Engineer: What surface does this antibody fragment cover? The target is a DUF6314 domain-containing protein from Alphaproteobacteria.

Target sequence: MRLAEFEGRWRIDREIDDHLTGQKGRFEGAALFAPVADGLLYSENGVLSLGGQEMRAERRYLWRESGQGAQLLFADGRPFHFVDLTIPQPEASHDCPPDWYEVAYDFTAWPNWHATWHVTGPRKDYTMVSAFSRAGPLPK

Starting binder: VH: QVQLVQSGAEVKKPGASVKVSCKAFGYNFTGHYIHWVRQAPGQGLEWVGWIFPGFSVTRYAQKFQGRVTMTRDTSISTAYMELSRLRSDDTAVYYCARQANISSRELDSWGQGTMVTVSS VL: DIQMTQSPSSVSASVGDRVTIACQASQYVSDNLNWYQQRPGKAPQLLIYKASNLQSGVPSRFSGSGSGTDFTLTINSLQPEDFATYYCQQSNNYPWTFGGGTKLEIK

Structure prediction before any mutation:
Amino acid sequence: MRLAEFEGRWRIDREIDDHLTGQKGRFEGAALFAPVADGLLYSENGVLSLGGQEMRAERRYLWRESGQGAQLLFADGRPFHFVDLTIPQPEASHDCPPDWYEVAYDFTAWPNWHATWHVTGPRKDYTMVSAFSRAGPLPK
Amino acid sequence: QVQLVQSGAEVKKPGASVKVSCKAFGYNFTGHYIHWVRQAPGQGLEWVGWIFPGFSVTRYAQKFQGRVTMTRDTSISTAYMELSRLRSDDTAVYYCARQANISSRELDSWGQGTMVTVSS
Amino acid sequence: DIQMTQSPSSVSASVGDRVTIACQASQYVSDNLNWYQQRPGKAPQLLIYKASNLQSGVPSRFSGSGSGTDFTLTINSLQPEDFATYYCQQSNNYPWTFGGGTKLEIK
């Protein structure tokens, strides 16, 4: 698949299982992949429910076109990870000392897709699943 | 439409190993825990552990730690449980079961079971 | 480990009866309690999750209640297909543990 196929609006349903605290969480929201000069600007916005508390959460990444896939960058331009878009279930990792991030993507049911995360560190151990589906028109 | 299909019955001698497979259909295989639960003949249910197929992250019940290994192959949506150094009291039906969601706590779909018989 | 105690171990009842099965945890498990039905020679099937929620496709004659350490499964208007063994299971702490089962026999 190609990066351009991600363009547009998506619904996100994210689940979080924190193995250190035993808490479970949900995030429900929307994402937008908007064209920029060298790829797509990914932005997400929604409501995180954790431990009975709700809060608004936002995140942005650049998905930069790069050969066979996309190089993800944080908003400040630091490298995050590479996604090989020629593989239906690509995997990647990110070393953010003292923490370690692992991600696996699954594009086999396109246009529905998901990303799974496992994050470990001295004070972190959690699993996260983000499910994406095409969104209808969003309220203004 | 969620379905878990397990490998066939196995007969083993004490000291051998067995590897049971569990093929998943109809859902996002890498997004749900797969649990293994066993049942000795005429007995109740005993939790063995789980794997999260997204990353091969595992958790085992203490009594199986060191003898059980759970793995998966995401290209064929299949989970495996291998139990080593088999004893006669490992004779049981071994079930795989899907956890409904990682944010929930229930096993909402079960495989048909695999009978493992350990006899000399 | 959290021990799960079911009572009775077996019960004999007639079609149309109301049957109640008790489950007690040795420690607090909140509402993290599930019920499964196992028909002879078959895999278990989820009936009730999180103490009182009916799984999709399960007849409304099944219901669950309780929290903390004491839980019940109730079958109203017993049907012939309800002949099975019933297990409670706590999912609050690892290892996840099951009750010893209650065998329901229909006269």

Analyst: It covers mostly beta strands and an adjoining loop, with a mix of charged, polar and small nonpolar side chains. All structures and binding outcomes here are computed predictions, not measurements. HC and LC mark the binder's heavy and light chains, each numbered sequentially.

Engineer: What do HC glycine 54 to arginine and glutamine 99 to leucine do to affinity?

Analyst: They sharply reduce predicted affinity. HC Gly54 grazes target Ala104 and Thr116, and HC Gln99 grazes target Lys24. The variant has no reliable placement, and these light contacts don't explain the loss.

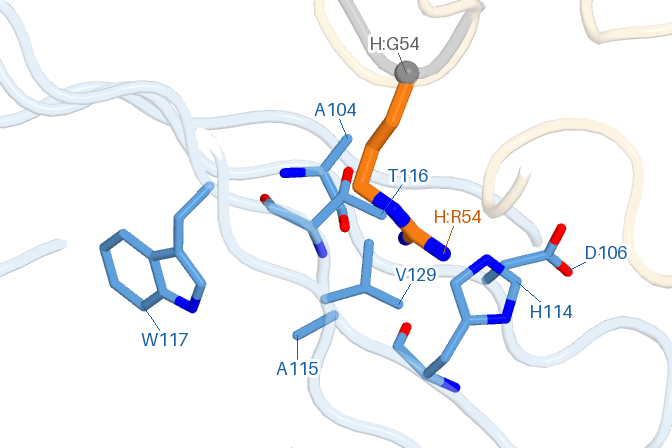
HC glycine 54 to arginine, overlaid on the earlier pose, with the old residue gray, the new orange, and target residues including Ala104 and Thr116 blue. Throughout, dashed lines are the polar contacts of just the one model drawn; only those that persist from model to model count as bonds in the text.

Engineer: If the binder carries HC phenylalanine 55 to histidine, does binding strengthen?

Analyst: No, it is predicted to weaken. HC Phe55, in CDR-H2, lies across target Glu102, Val103, Ala104, Thr116, Trp117 and His118. Histidine's placement is uncertain, but a smaller, more polar ring probably covers this patch less well.

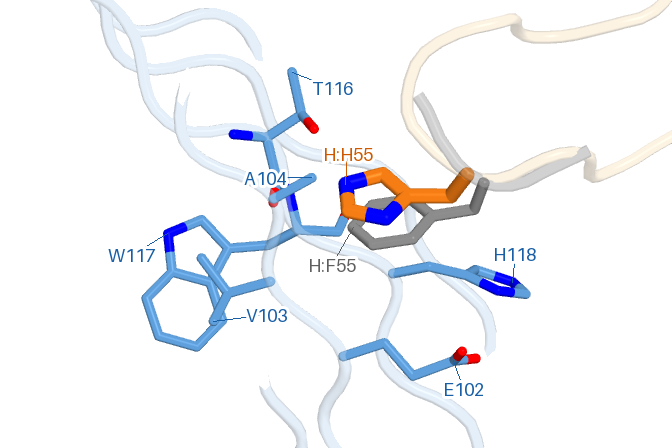
HC phenylalanine 55 to histidine, overlaid on the earlier pose beside target Ala104 and His118.

Engineer: Is HC threonine 30 to serine with serine 103 to glutamate a gain or a loss?

Analyst: A large predicted loss, with no dependable pose. HC Thr30 hydrogen-bonds to target His114, and HC Ser103 to target Glu15. The new glutamate may repel Glu15, though neither change is isolated.

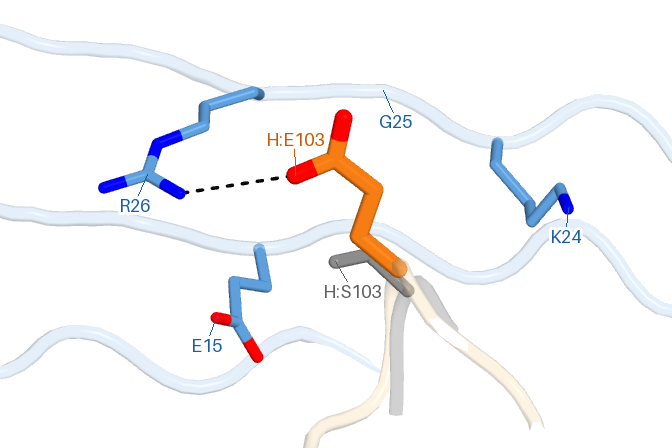
HC serine 103 to glutamate near target Glu15 and Arg26.

Engineer: Is HC asparagine 101 to serine stronger or weaker than the best design so far?

Analyst: Weaker, by prediction. HC Asn101 rests against target Glu15. Serine may lose that contact with these neighbours, but its position is unresolved.

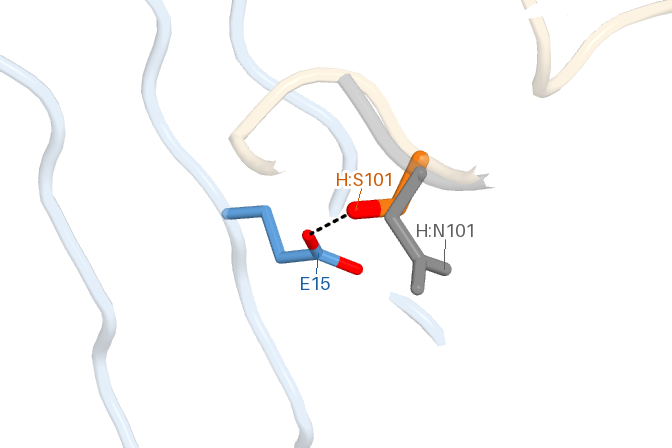
HC asparagine 101 to serine beside target Glu15.

Engineer: What does HC phenylalanine 55 to threonine do?

Analyst: It greatly lowers expected affinity. No trustworthy pose emerges, but threonine presumably cannot span the target strands around Ala104 and Trp117 as the aromatic ring does.

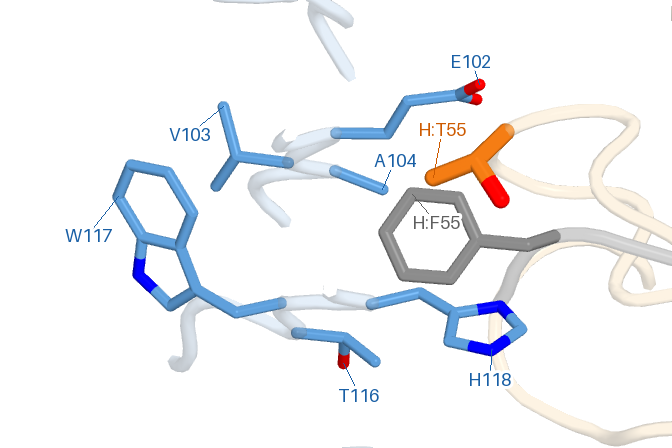
HC phenylalanine 55 to threonine near target Ala104 and Trp117.

Engineer: Would HC serine 104 to proline with arginine 105 to lysine strengthen binding?

Analyst: No, modelled binding falls steeply, without a clear pose. HC Ser104 brushes target Lys24, and HC Arg105 lies against it despite their like charges. Lysine keeps that charge and proline may distort CDR-H3, but their effects are inseparable here.

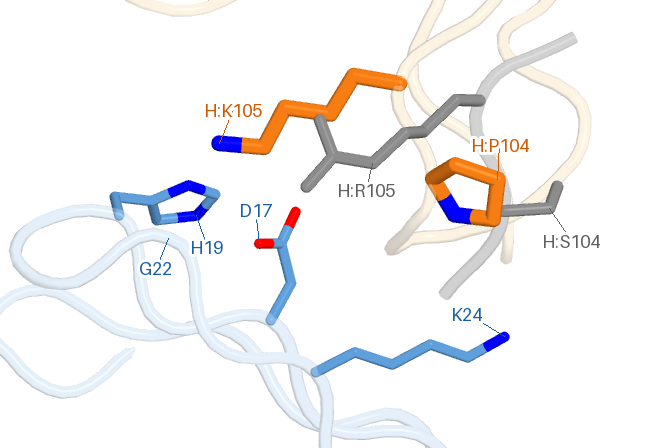
HC serine 104 to proline and arginine 105 to lysine near target Asp17 and Lys24.

Engineer: Is HC tyrosine 33 to serine with isoleucine 102 to leucine a gain or a loss?

Analyst: A predicted loss. HC Tyr33 hydrogen-bonds to target Asp17 and touches His19, while HC Ile102 nestles against the strands carrying target Glu15 and Val129. Losing the ring or moving the branch could matter; the new arrangement is uncertain.

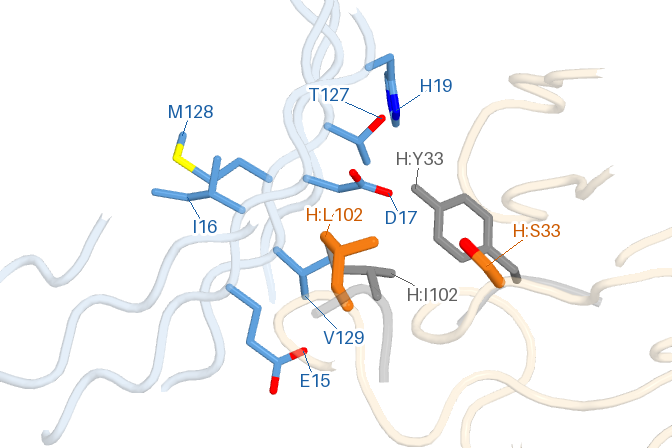
HC tyrosine 33 to serine and isoleucine 102 to leucine near target Asp17 and Val129.

Engineer: Is HC glycine 54 to leucine with valine 57 to histidine stronger or weaker?

Analyst: Predicted stronger than the starting design, so both changes carry forward. HC Leu54 settles against target Ala104 and Thr116, which glycine hardly reaches. HC His57 keeps valine's contact with target His118 and adds a hydrogen bond. Either could help. Elsewhere, HC Arg59 and Arg105 gain salt bridges to target Asp125 and Asp17 respectively, while HC Asn28 and Thr30 let go of target His114.

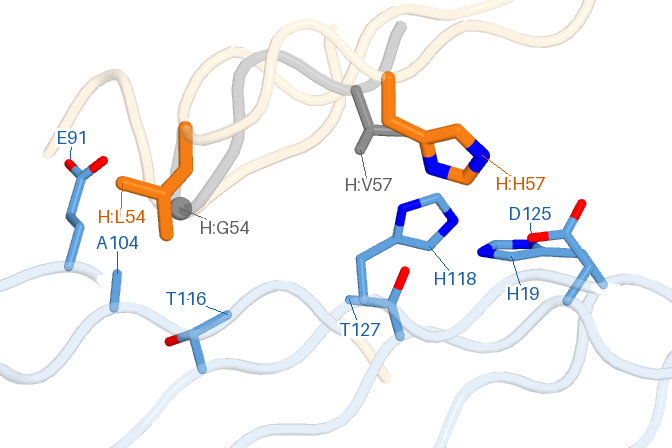
HC glycine 54 to leucine and valine 57 to histidine near target Ala104, Thr116 and His118.

Engineer: What do HC histidine 57 to aspartate and arginine 105 to leucine do?

Analyst: They cut computed affinity severely, leaving no credible pose. They remove the ring bonded to target His118 and the charge paired with target Asp17, and either loss could be responsible.

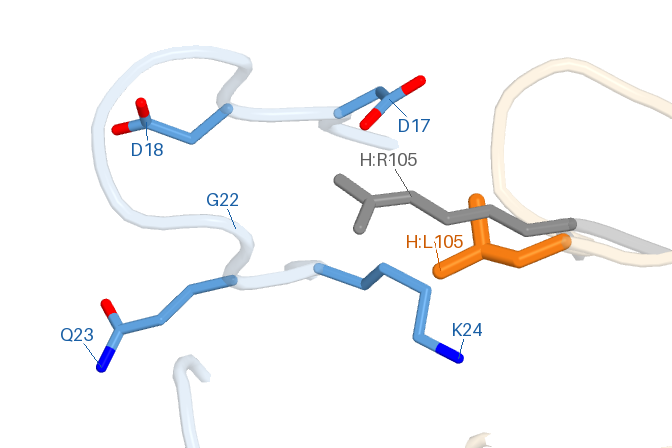
HC arginine 105 to leucine, overlaid on the earlier pose near target Asp17 and Lys24.

Engineer: With HC asparagine 101 to serine and isoleucine 102 to valine, does binding get stronger?

Analyst: Yes, in the prediction, and this becomes the best design so far. HC Ser101 hydrogen-bonds to target Glu15, which asparagine only skims. HC Val102 adds a backbone hydrogen bond to Glu15 and still meets target Thr127 and Val129. Since serine alone hurts the starting design, its effect may depend on its neighbours.

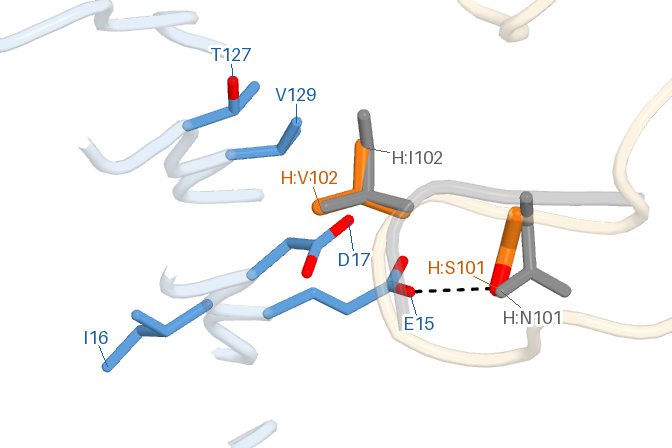
HC asparagine 101 to serine and isoleucine 102 to valine near target Glu15 and Val129.

Engineer: Is HC arginine 105 to tyrosine a gain or a loss?

Analyst: A large predicted loss. Arginine forms a salt bridge with target Asp17 and hydrogen-bonds to the backbone of Gly22 and Gly22's neighbour Gln23. Tyrosine instead hydrogen-bonds to Asp17 and presses against it and Lys24. A rigid, bulky ring may suit this charged spot poorly.

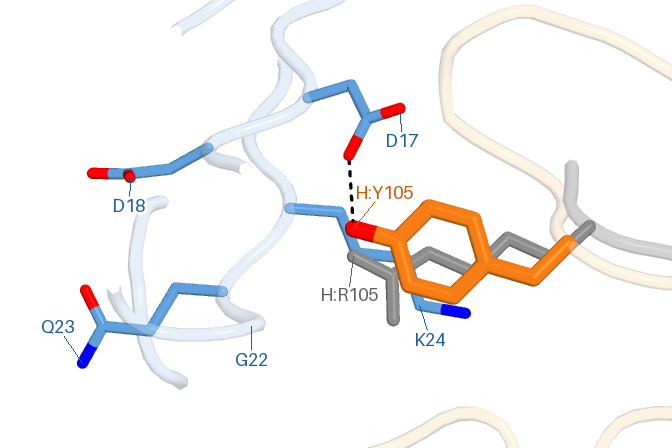
HC arginine 105 to tyrosine beside target Asp17 and Lys24.

Engineer: Is HC phenylalanine 52 to leucine with arginine 59 to lysine stronger or weaker?

Analyst: Much weaker, as modelled. HC Phe52 covers target Thr116 and Thr127, whereas leucine scarcely reaches Thr127. HC Lys59 trades arginine's hydrogen bond to the target His19 backbone for a salt bridge with Asp125. Lost aromatic coverage is a plausible cause, but isn't isolated.

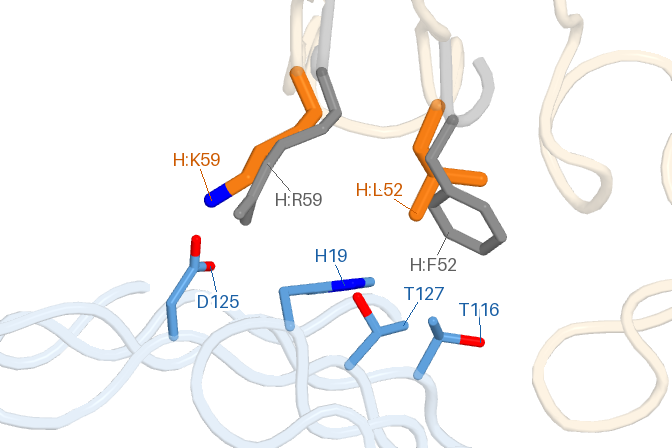
HC phenylalanine 52 to leucine and arginine 59 to lysine near target Asp125 and Thr127.

Engineer: What does HC arginine 105 to alanine do to affinity?

Analyst: It raises predicted affinity, and the change stays. Alanine gives up arginine's salt bridge and backbone bonds and simply rests on target Lys24. That lysine loses a hydrogen bond from LC Asn32 but is no longer close to LC Lys50. Less crowding of positive charge may outweigh the lost bonds.

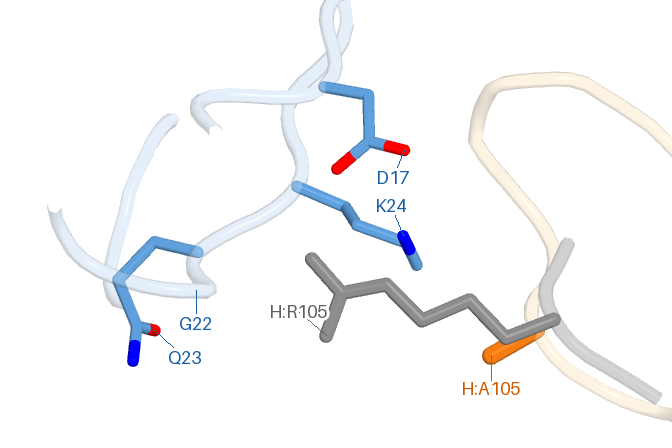
HC arginine 105 to alanine beside target Asp17 and Lys24.

Engineer: Would HC serine 103 to tyrosine make binding stronger?

Analyst: No, it is expected to weaken greatly. Tyrosine still touches target Glu15, but the hydrogen bonds to it from HC positions 101, 102 and 103 disappear. The large ring probably displaces the loop.

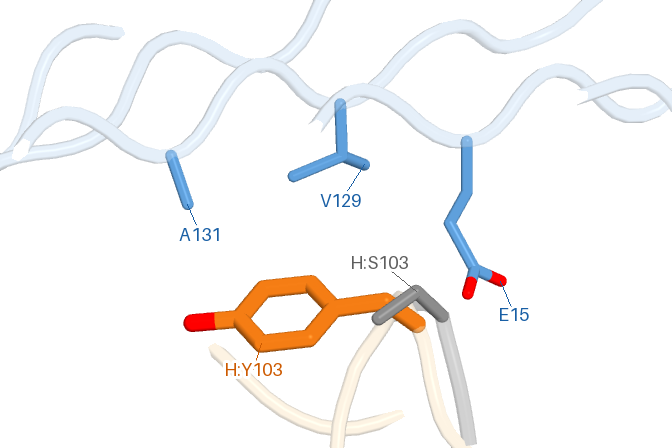
HC serine 103 to tyrosine near target Glu15 and Val129, with the old binder overlaid on the new pose.

Engineer: Is HC valine 102 to histidine a gain or a loss?

Analyst: A heavy predicted loss. Histidine keeps valine's contacts with target Glu15, Thr127 and Val129, yet HC Ser101 and Ser103 lose side-chain hydrogen bonds to Glu15. Its bulk may push them out of alignment.

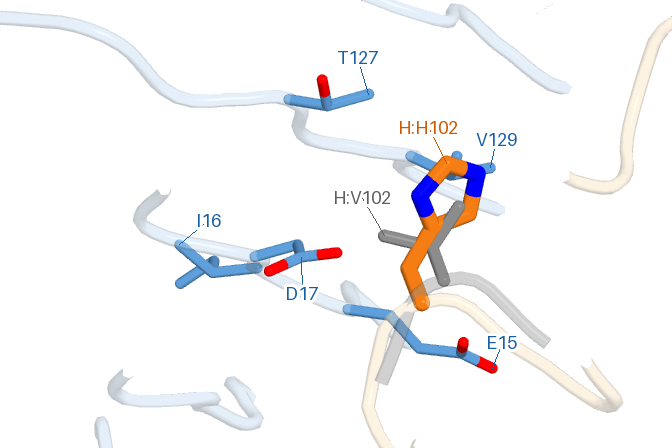
HC valine 102 to histidine near target Glu15, Thr127 and Val129.

Engineer: Is HC phenylalanine 55 to asparagine with valine 102 to asparagine stronger or weaker?

Analyst: Far weaker by prediction, with no settled pose. Polar amides replace the nonpolar groups covering target Ala104 and Val129, and either may fit poorly there.

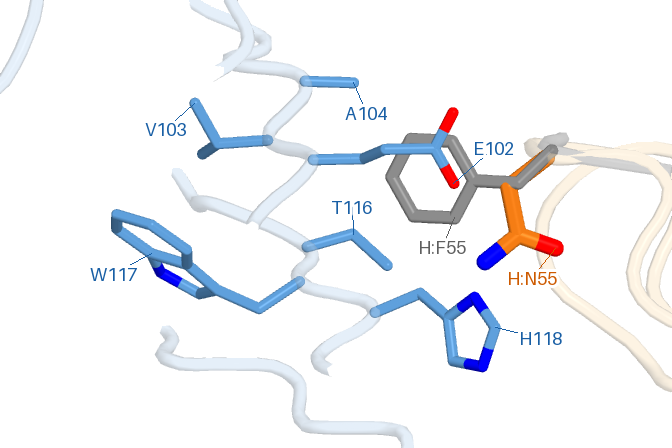
HC phenylalanine 55 to asparagine, overlaid on the earlier pose near target Ala104 and Trp117.

Engineer: Which design is best overall?

Analyst: The one carrying HC Leu54, His57, Ser101, Val102 and Ala105. Its predicted binding is far better than the starting design's, and its interface is confidently modelled.

Its sequence: VH: QVQLVQSGAEVKKPGASVKVSCKAFGYNFTGHYIHWVRQAPGQGLEWVGWIFPLFSHTRYAQKFQGRVTMTRDTSISTAYMELSRLRSDDTAVYYCARQASVSSAELDSWGQGTMVTVSS VL: DIQMTQSPSSVSASVGDRVTIACQASQYVSDNLNWYQQRPGKAPQLLIYKASNLQSGVPSRFSGSGSGTDFTLTINSLQPEDFATYYCQQSNNYPWTFGGGTKLEIK

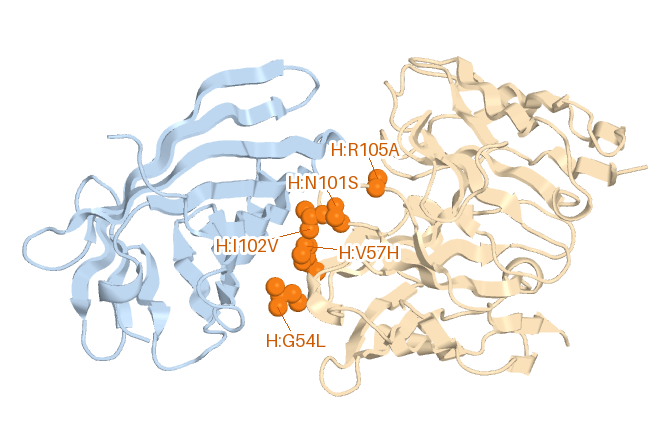
The whole complex, with the target pale blue, the binder pale orange, and side chains that differ from the start as orange spheres.

Engineer: What does this target want from a binder?

Analyst: The predictions favor nonpolar coverage of its strands by HC Phe52, Leu54 and Phe55, with the clearest evidence for Phe55. Beside them, HC His57 touches target His118 and hydrogen-bonds to Thr127, while the aromatic HC Tyr33, HC Trp50 and LC Tyr94 surround target His19.

In CDR-H3 they favor compact residues: HC Ser101, Val102 and Ser103 hydrogen-bonding to target Glu15 through hydroxyls and backbone, and HC Ala105 against target Lys24, even at the cost of a salt bridge. They disfavor smaller polar replacements at HC position 55 and bulky rings at HC positions 102, 103 and 105.